Nanobody design against a bacterial TNase-like domain-containing protein

The starting design was a 118-residue nanobody (VHH) that sat against strands and loops of its target, a bacterial TNase-like domain-containing protein, using all three CDRs and part of its framework. All structures and outcomes here were computed, and none came from an assay.

Target sequence: MQTGVVEAVLDGETFRLNTGETVRLAEVDVPEVGSPAYAQAFEKLKQLVEGKAILYDQRTIDGYGQIVADVWVNSLYINNEMHRFISLL

Starting nanobody: EVQLQESGGGLVQAGGSLRLSCAASGSISSYLNSGWYRQAPGKQREVVAVIWSGGNTAYVDSVKGRFTISRDNAKNTVYLQMNSLKPEDTAVYYCNVRLNPGRGGGEWGKGTLVTVSS

A model of the two together, with the target as the first chain:
């Protein structure tokens, strides 16, 4: 379990830490780029994590050099929040 | 659009060392990450080492303590120092740099072959 501060959200499943690492939420599939749902997922993830301290547990590093992880903000499990949000779009 | 050129591959005996270089055609200092990946015959391409914009690094477990990724931003070059080489390190090694997350957000080199003989 590691800590970090989210510097910028990059899309509805990916963000960058202020130390430079990129993190991708495990088991979250974002909508197609260019769809309204893509923009909604992006804005939701920003609301949940941008500028905040997080806890994360790395599962692996993917083929794009991103840390694939489970992520929490103040005990809220972000992966599930995003999965649930995207399923209702 | 950045182009990548790998060099430094070759045939080496087990226990030996090689240094791979990946020269970029332009600045890579603002990219999200740079990395080395490898593909052995009949296997999927796998991550070997990554260096992020802040300088932190990560390695696949099988190479920890033996391989070192580094970056020279003035030369737009990423390196992989490979020590204590094993036959199972035999693969084509690819350089990748990433501007954006996801499938379309990066550039790949053409690869350099590393063969480690027993």
């Amino acid at each position: 379990m590691q800590t970090g501060v989210v510097e910028a959200v990059l899309d509805g499943e990916t963000f960058r830490l202020n130390t430079g690492e990129t993190v991708r939420l495990a088991e979250v599939d974002v909508p197609e780029v260019g769809s309204p749902a893509y923009a909604q997922a992006f804005e939701k993830l920003k609301q949940l994590v941008e500028g905040k301290a997080i806890l994360y547990d790395q599962r692996t590093i993917d083929g794009y050099g991103q840390i694939v992880a489970d992520v929490w903000v103040n005990s809220l499990y972000i992966n599930n929040e995003m999965h649930r949000f995207i399923s209702l779009l | 659009e950045v182009q990548l050129q790998e060099s430094g591959g070759g045939l080496v005996q087990a226990g030996g060392s090689l240094r791979l270089s990946c020269a970029a055609s332009g600045s890579i200092s603002s990219y999200l990450n740079s990395g080395w990946y490898r593909q052995a015959p009949g296997k999927q391409r796998e991550v070997v080492a990554v260096i992020w914009s802040g300088g932190n690094t990560a390695y696949v477990d099988s190479v920890k303590g033996r391989f070192t990724i580094s970056r020279d931003n003035a030369k737009n070059t990423v390196y992989l120092q490979m020590n204590s080489l094993k036959p199972e390190d035999t693969a084509v090694y690819y350089c990748n740099v990433r501007l954006n997350p996801g499938r379309g957000g990066g550039e790949w080199g053409k690869g350099t072959l590393v063969t480690v003989s027993s």

Numbering is sequential along each chain and follows no antibody scheme. Target residues are always identified as such; the rest belong to the binder.

In CDR2, W52 lay against target G20, E21, I61 and I67 and hydrogen-bonded to the backbone of target G65, while N56 bonded to target E21. In CDR1, L32 touched target L10 and T22, and N33 bonded to the backbone of target Y64 and G65. CDR3 placed R98 and R103 on target Y64, and P101 on target L10 and T14. Framework residues Y37 and V47 rested on target G63 and I61, respectively.

1. Benchmarked against the starting design, the W52Y and N56G variant ranked higher for predicted binding. Y52 kept the tryptophan's contacts with target G20, E21, G65 and I67. G56 gave up the bond to target E21, but both it and G54 gained backbone hydrogen bonds to target T19, so glycine may have let CDR2 settle closer. Neither replacement was tested alone, and the pair became the current lead.

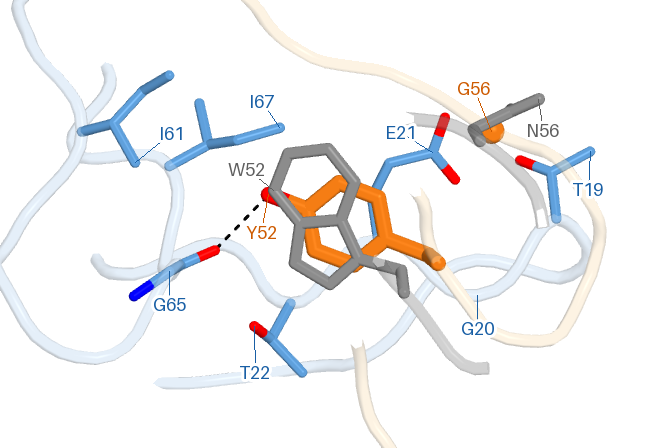
W52Y and N56G beside target T19, G20, E21, G65 and I67, with old side chains in gray, new ones in orange and target residues in blue. Here and below, any dashes link polar atoms that lie close in one sampled model; the text follows the consensus of the predictions, so the two can differ.

2. The model said Y52K with R98I greatly weakened the interface. In the lead, Y52 covered target G20 and E21, and R98 lay along target Y64. The variant could not be placed reliably, so its contacts were unknown, and it was dropped.

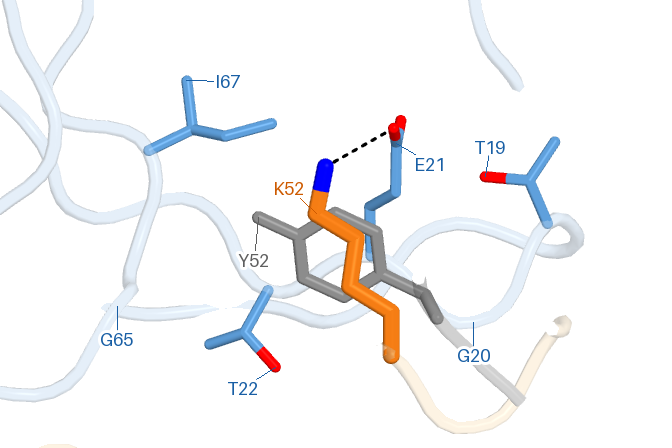
Y52K beside target G20, E21, G65 and I67.

3. L32R and G55Q were evaluated together, and the predicted effect on binding was neutral. R32 traded packing on target T22 for a position near the like-charged target R16. In CDR2, Q55 only grazed target T19, where glycine had made a backbone bond. A new bond from Y37 to target G63 may have offset these changes. The lead stayed as it was.

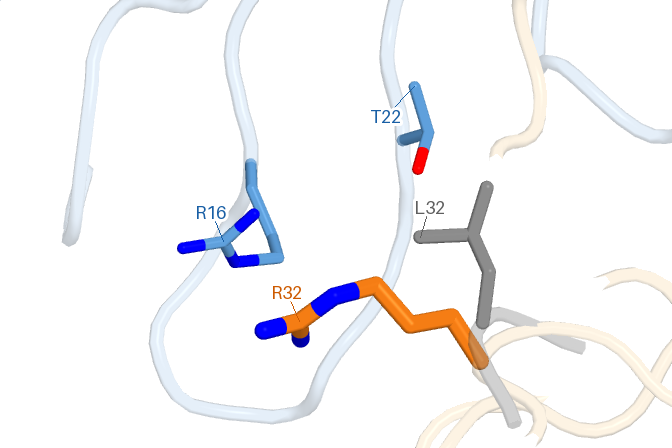
L32R beside target R16 and T22.

4. Scoring Y52L with T57F suggested much poorer predicted binding. No dependable pose emerged, and neither replacement was kept. T57, in CDR2, had only brushed target E21, so position 52 was the likelier cause: leucine has neither tyrosine's flat ring nor a polar group to offer the backbone of target G65.

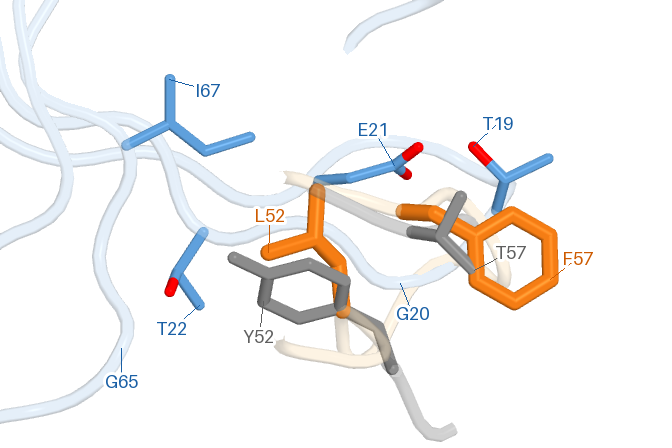
Y52L and T57F, laid onto the earlier design's pose, beside target G20, E21 and G65.

5. Against the current lead, the L32Y and N33Q variant ranked higher for predicted binding. Where leucine had simply touched target T22, Y32 hydrogen-bonded to it and to the backbone of target G20, and leaned on target R16. Tyrosine's ring and hydroxyl plausibly suited this polar patch. Q33 kept the bond to the backbone of target Y64, Y37 gained one to target G63, and P101 reached target L10 and T22. Both replacements were carried forward.

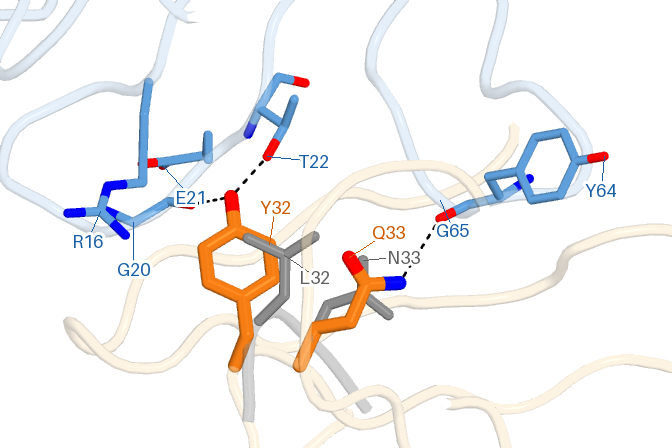
L32Y and N33Q beside target R16, G20, T22 and Y64.

6. According to the model, L99Y, G102L and G105P in CDR3 strengthened the interface. G102 had only skimmed target Y64 and Q66, whereas L102 packed against target L10 and T14. S53 also gained a hydrogen bond to target R16, and the P101 backbone one to target Q66. Covering nonpolar surface with leucine was the simplest explanation, although Y99 and P105, without lasting target contacts, could have shaped the loop. All three joined the lead.

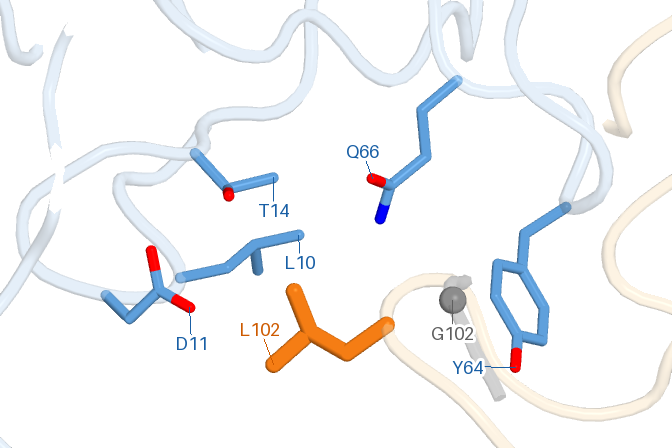
G102L beside target L10, T14, Y64 and Q66.

7. Y52N and G56N were evaluated for binding, and the computed call was strongly unfavorable. The variant had no reliable pose and was discarded. Asparagine was probably too short to replace Y52 on target G20 and E21, and restoring N56 may have disturbed the backbone pairing with target T19.

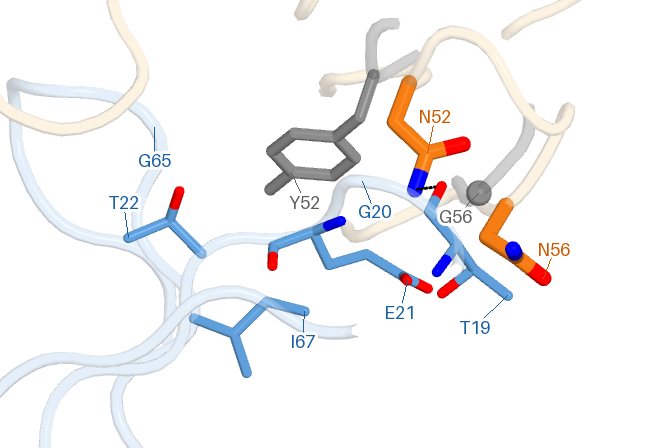
Y52N and G56N beside target T19, G20, E21 and G65.

8. Scoring V50F with R98V pointed to far poorer predicted binding. In CDR2, F50 packed against target I61 and G65, which valine had hardly reached, but V98 lost target Y64. A short, branched side chain cannot lie along a ring as arginine can, which may explain the drop, though strain from the larger F50 was also possible. Neither was kept.

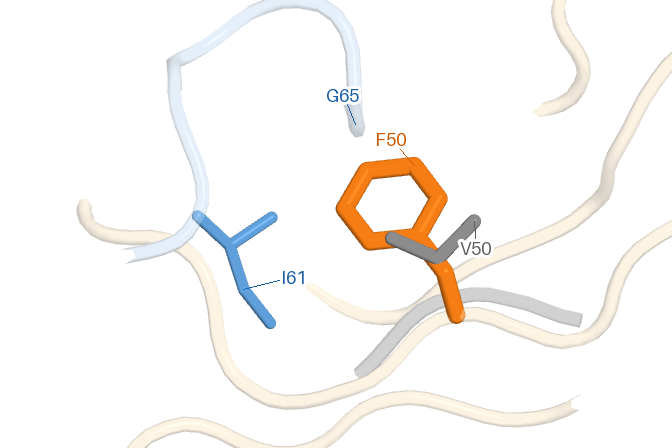
V50F beside target I61 and G65.

9. Compared with the current lead, the V50I and A58L variant ranked far lower for predicted binding. It gave no trustworthy pose and was set aside. A58, in CDR2, already touched target I61 and I67 with just a methyl group, so extra bulk at these positions may have crowded the interface.

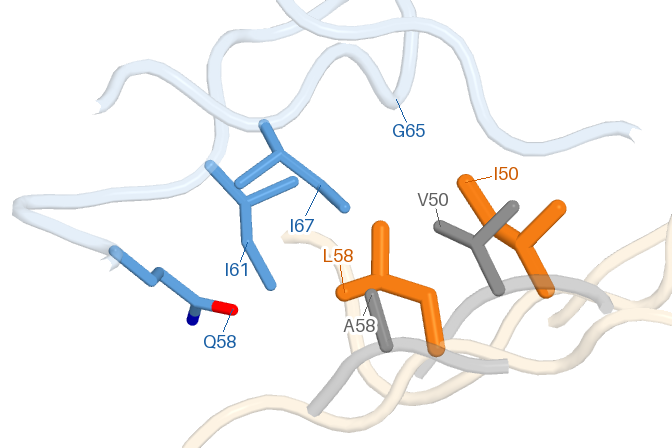
A58L and V50I beside target Q58, I61, G65 and I67.

10. The model said G55L with A58W weakened the interface severely. It could not settle on a pose, and the lead was retained. Tryptophan probably did not fit where alanine met target I61 and I67, though L55 might also have upset the backbone bond to target T19.

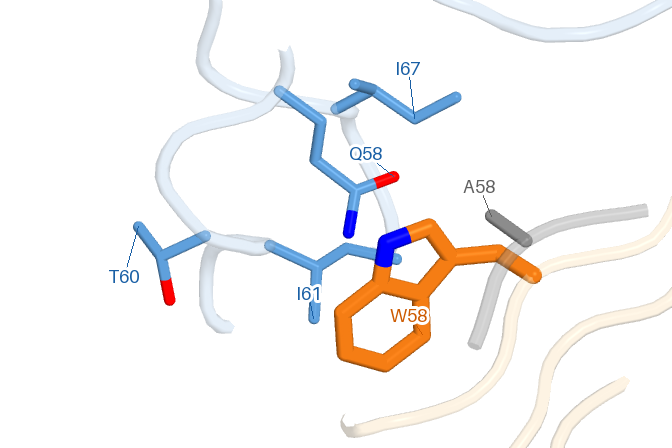
A58W beside target Q58, T60, I61 and I67.

11. G55Q and T57K were evaluated, and the predicted effect on binding was neutral. This time Q55 preserved the backbone bond to target T19, so glycine was not essential there. K57, like threonine, only brushed target E21, despite their opposite charges. The bond from S53 to target R16 disappeared at no evident cost. The lead was unchanged.

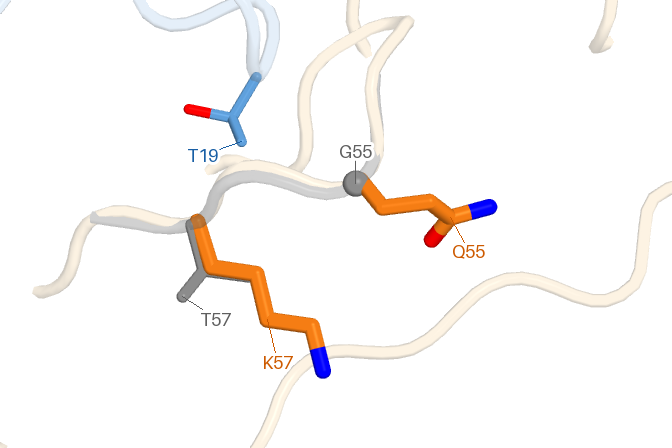
G55Q and T57K beside target T19.

12. Scoring Y59F, R98I and L102H suggested much poorer predicted binding. In CDR2, F59 kept the backbone bond to target Q58. However, I98 scarcely reached target Y64, H102 left target L10 and T14, and P101 lost target L10 and Q66. The damage therefore seemed to lie in CDR3, with a shorter side chain at 98 and a more polar one at 102. None was carried forward.

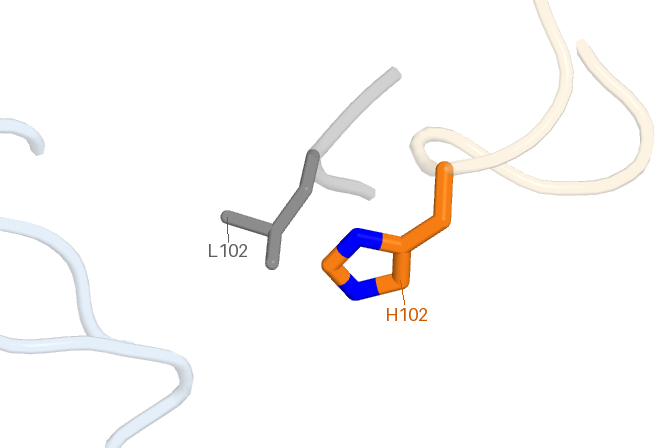
L102H, with the old binder laid onto the new pose and no target residue near enough to draw.

13. Benchmarked against the current lead, the Y52T, G55Y and Y59S variant ranked far lower for predicted binding. T52 still touched target G20 and found the backbone of target T19, but lost target E21 and G65. Y55 lost the bond to target T19, while S59 kept the one to target Q58. Removing the ring at 52 was again a plausible cause, and the variant was dropped.

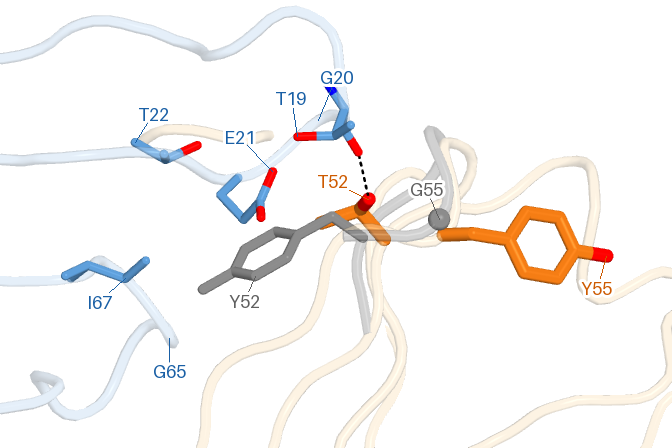
Y52T and G55Y beside target T19, G20, E21 and G65.

14. In the model, Y32F with Y59L left the interface about as strong as before. F32 lost the contacts with target R16, G20 and T22, while L59 kept the backbone bond to target Q58. New packing of Y52 on target I67 and V60 on target I61 may have compensated, or Y32 mattered less than its contacts implied. The lead was retained.

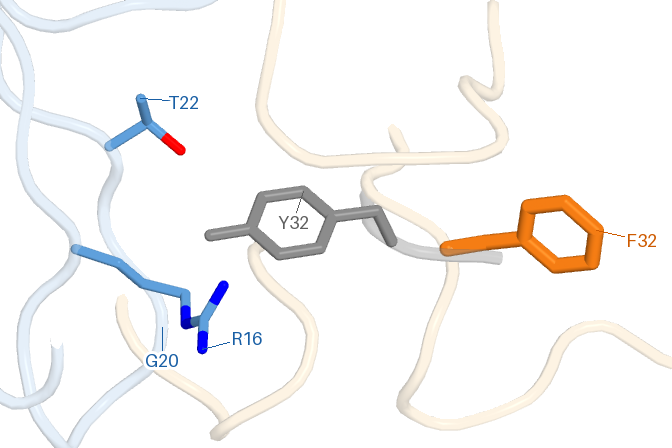
Y32F beside target R16, G20 and T22.

15. Y32H and Y59L were evaluated for binding, and the computed call was neutral. H32 kept the packing on target R16 and the bond to target T22, but not the bond to target G20. L59 again held target Q58 through its backbone, which probably explained the tolerance there. Neither was adopted.

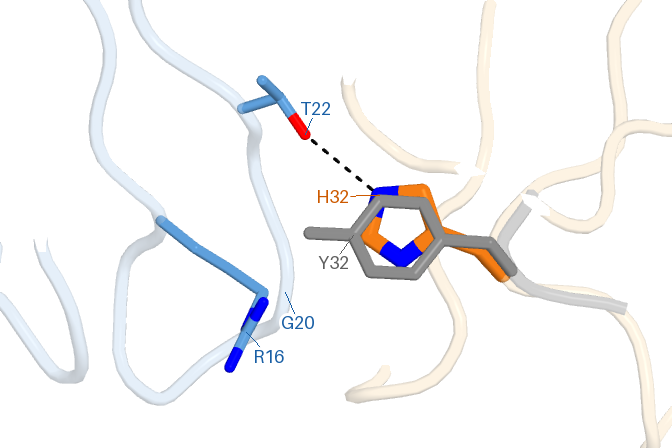
Y32H beside target R16, G20 and T22.

16. Scoring A58F with R98W indicated far poorer predicted binding. The variant had no credible pose and was discarded. Phenylalanine may have overfilled alanine's space against target I61 and I67, and tryptophan may have been a poor substitute for flexible arginine on target Y64, but the effects could not be separated.

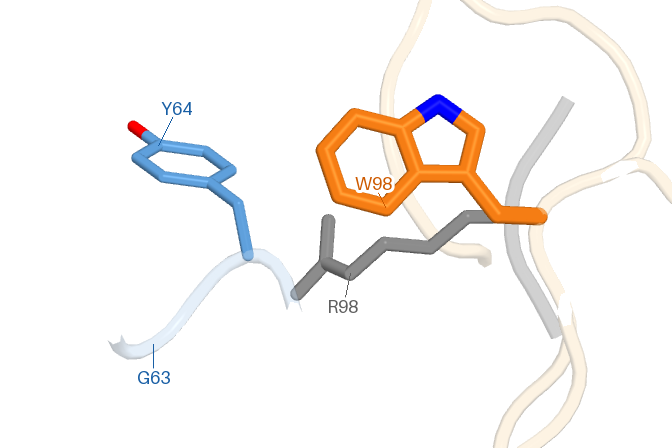
R98W, laid onto the earlier design's pose, beside target G63 and Y64.

17. Set against the current lead, the Y31F, S34M and G106S variant ranked about equally for predicted binding. Positions 31 and 34 in CDR1 and 106 in CDR3 made no lasting target contact before or after, which fitted the outcome. The lead stayed in place.

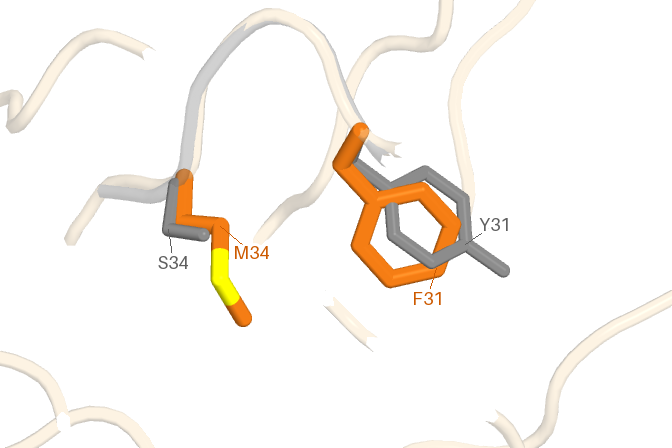
Y31F and S34M, with no target residue near enough to draw.

18. The model said Y52H with P101S greatly weakened the interface. H52 still lay on target G20 and E21 but lost the bond to target G65, hinting that a ring alone was not enough. S101 also gave up proline's packing on target L10 and the backbone bond to target Q66, so either replacement could have been responsible. Neither was kept.

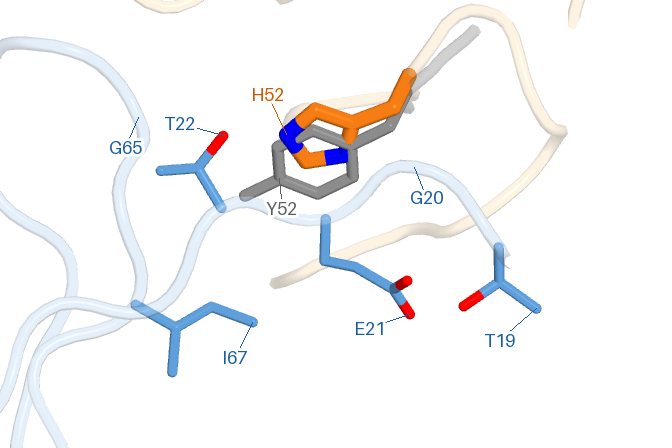
Y52H beside target G20, E21 and G65.

The best design overall came from step 6 and carried L32Y, N33Q, W52Y, N56G, L99Y, G102L and G105P. It ranked far above the start for predicted binding, and its interface was modelled with confidence.

Final nanobody: EVQLQESGGGLVQAGGSLRLSCAASGSISSYYQSGWYRQAPGKQREVVAVIYSGGGTAYVDSVKGRFTISRDNAKNTVYLQMNSLKPEDTAVYYCNVRYNPLRGPGEWGKGTLVTVSS

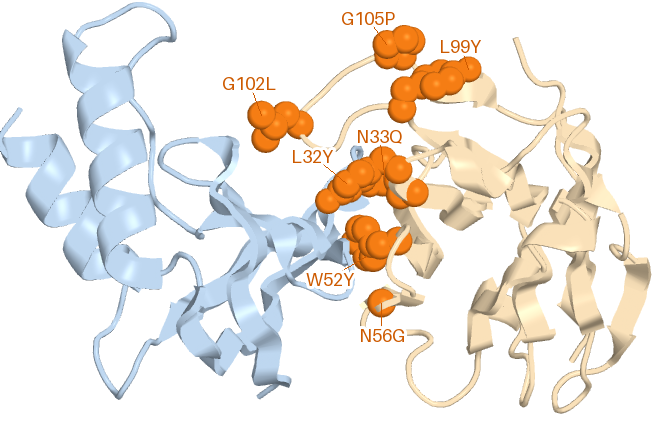
The whole final complex, with the target in pale blue, the binder in pale orange and side chains that differ from the start as orange spheres.

Since every step combined replacements, what this target wants at any one position is an inference. In CDR2, the predictions favored tyrosine at 52, covering target G20 and E21 while bonding to target G65. They also favored glycine at 56 for backbone pairing with target T19, and a small alanine at 58 against target I61 and I67. In CDR3, they favored the long arginine at 98 on target Y64, proline at 101 on target L10, and a nonpolar leucine at 102 over target L10 and T14. Q33 and Y37 supplied hydrogen bonds to the target's backbone at Y64 and G63.

Position 32 accepted tyrosine, phenylalanine or histidine, and position 59 appeared to work mainly through its backbone. The changes to avoid were those that recurred in variants with large predicted losses: swapping Y52 for a smaller or nonaromatic side chain, enlarging A58, and replacing R98. Polar replacements at 101 and 102 also accompanied large predicted losses.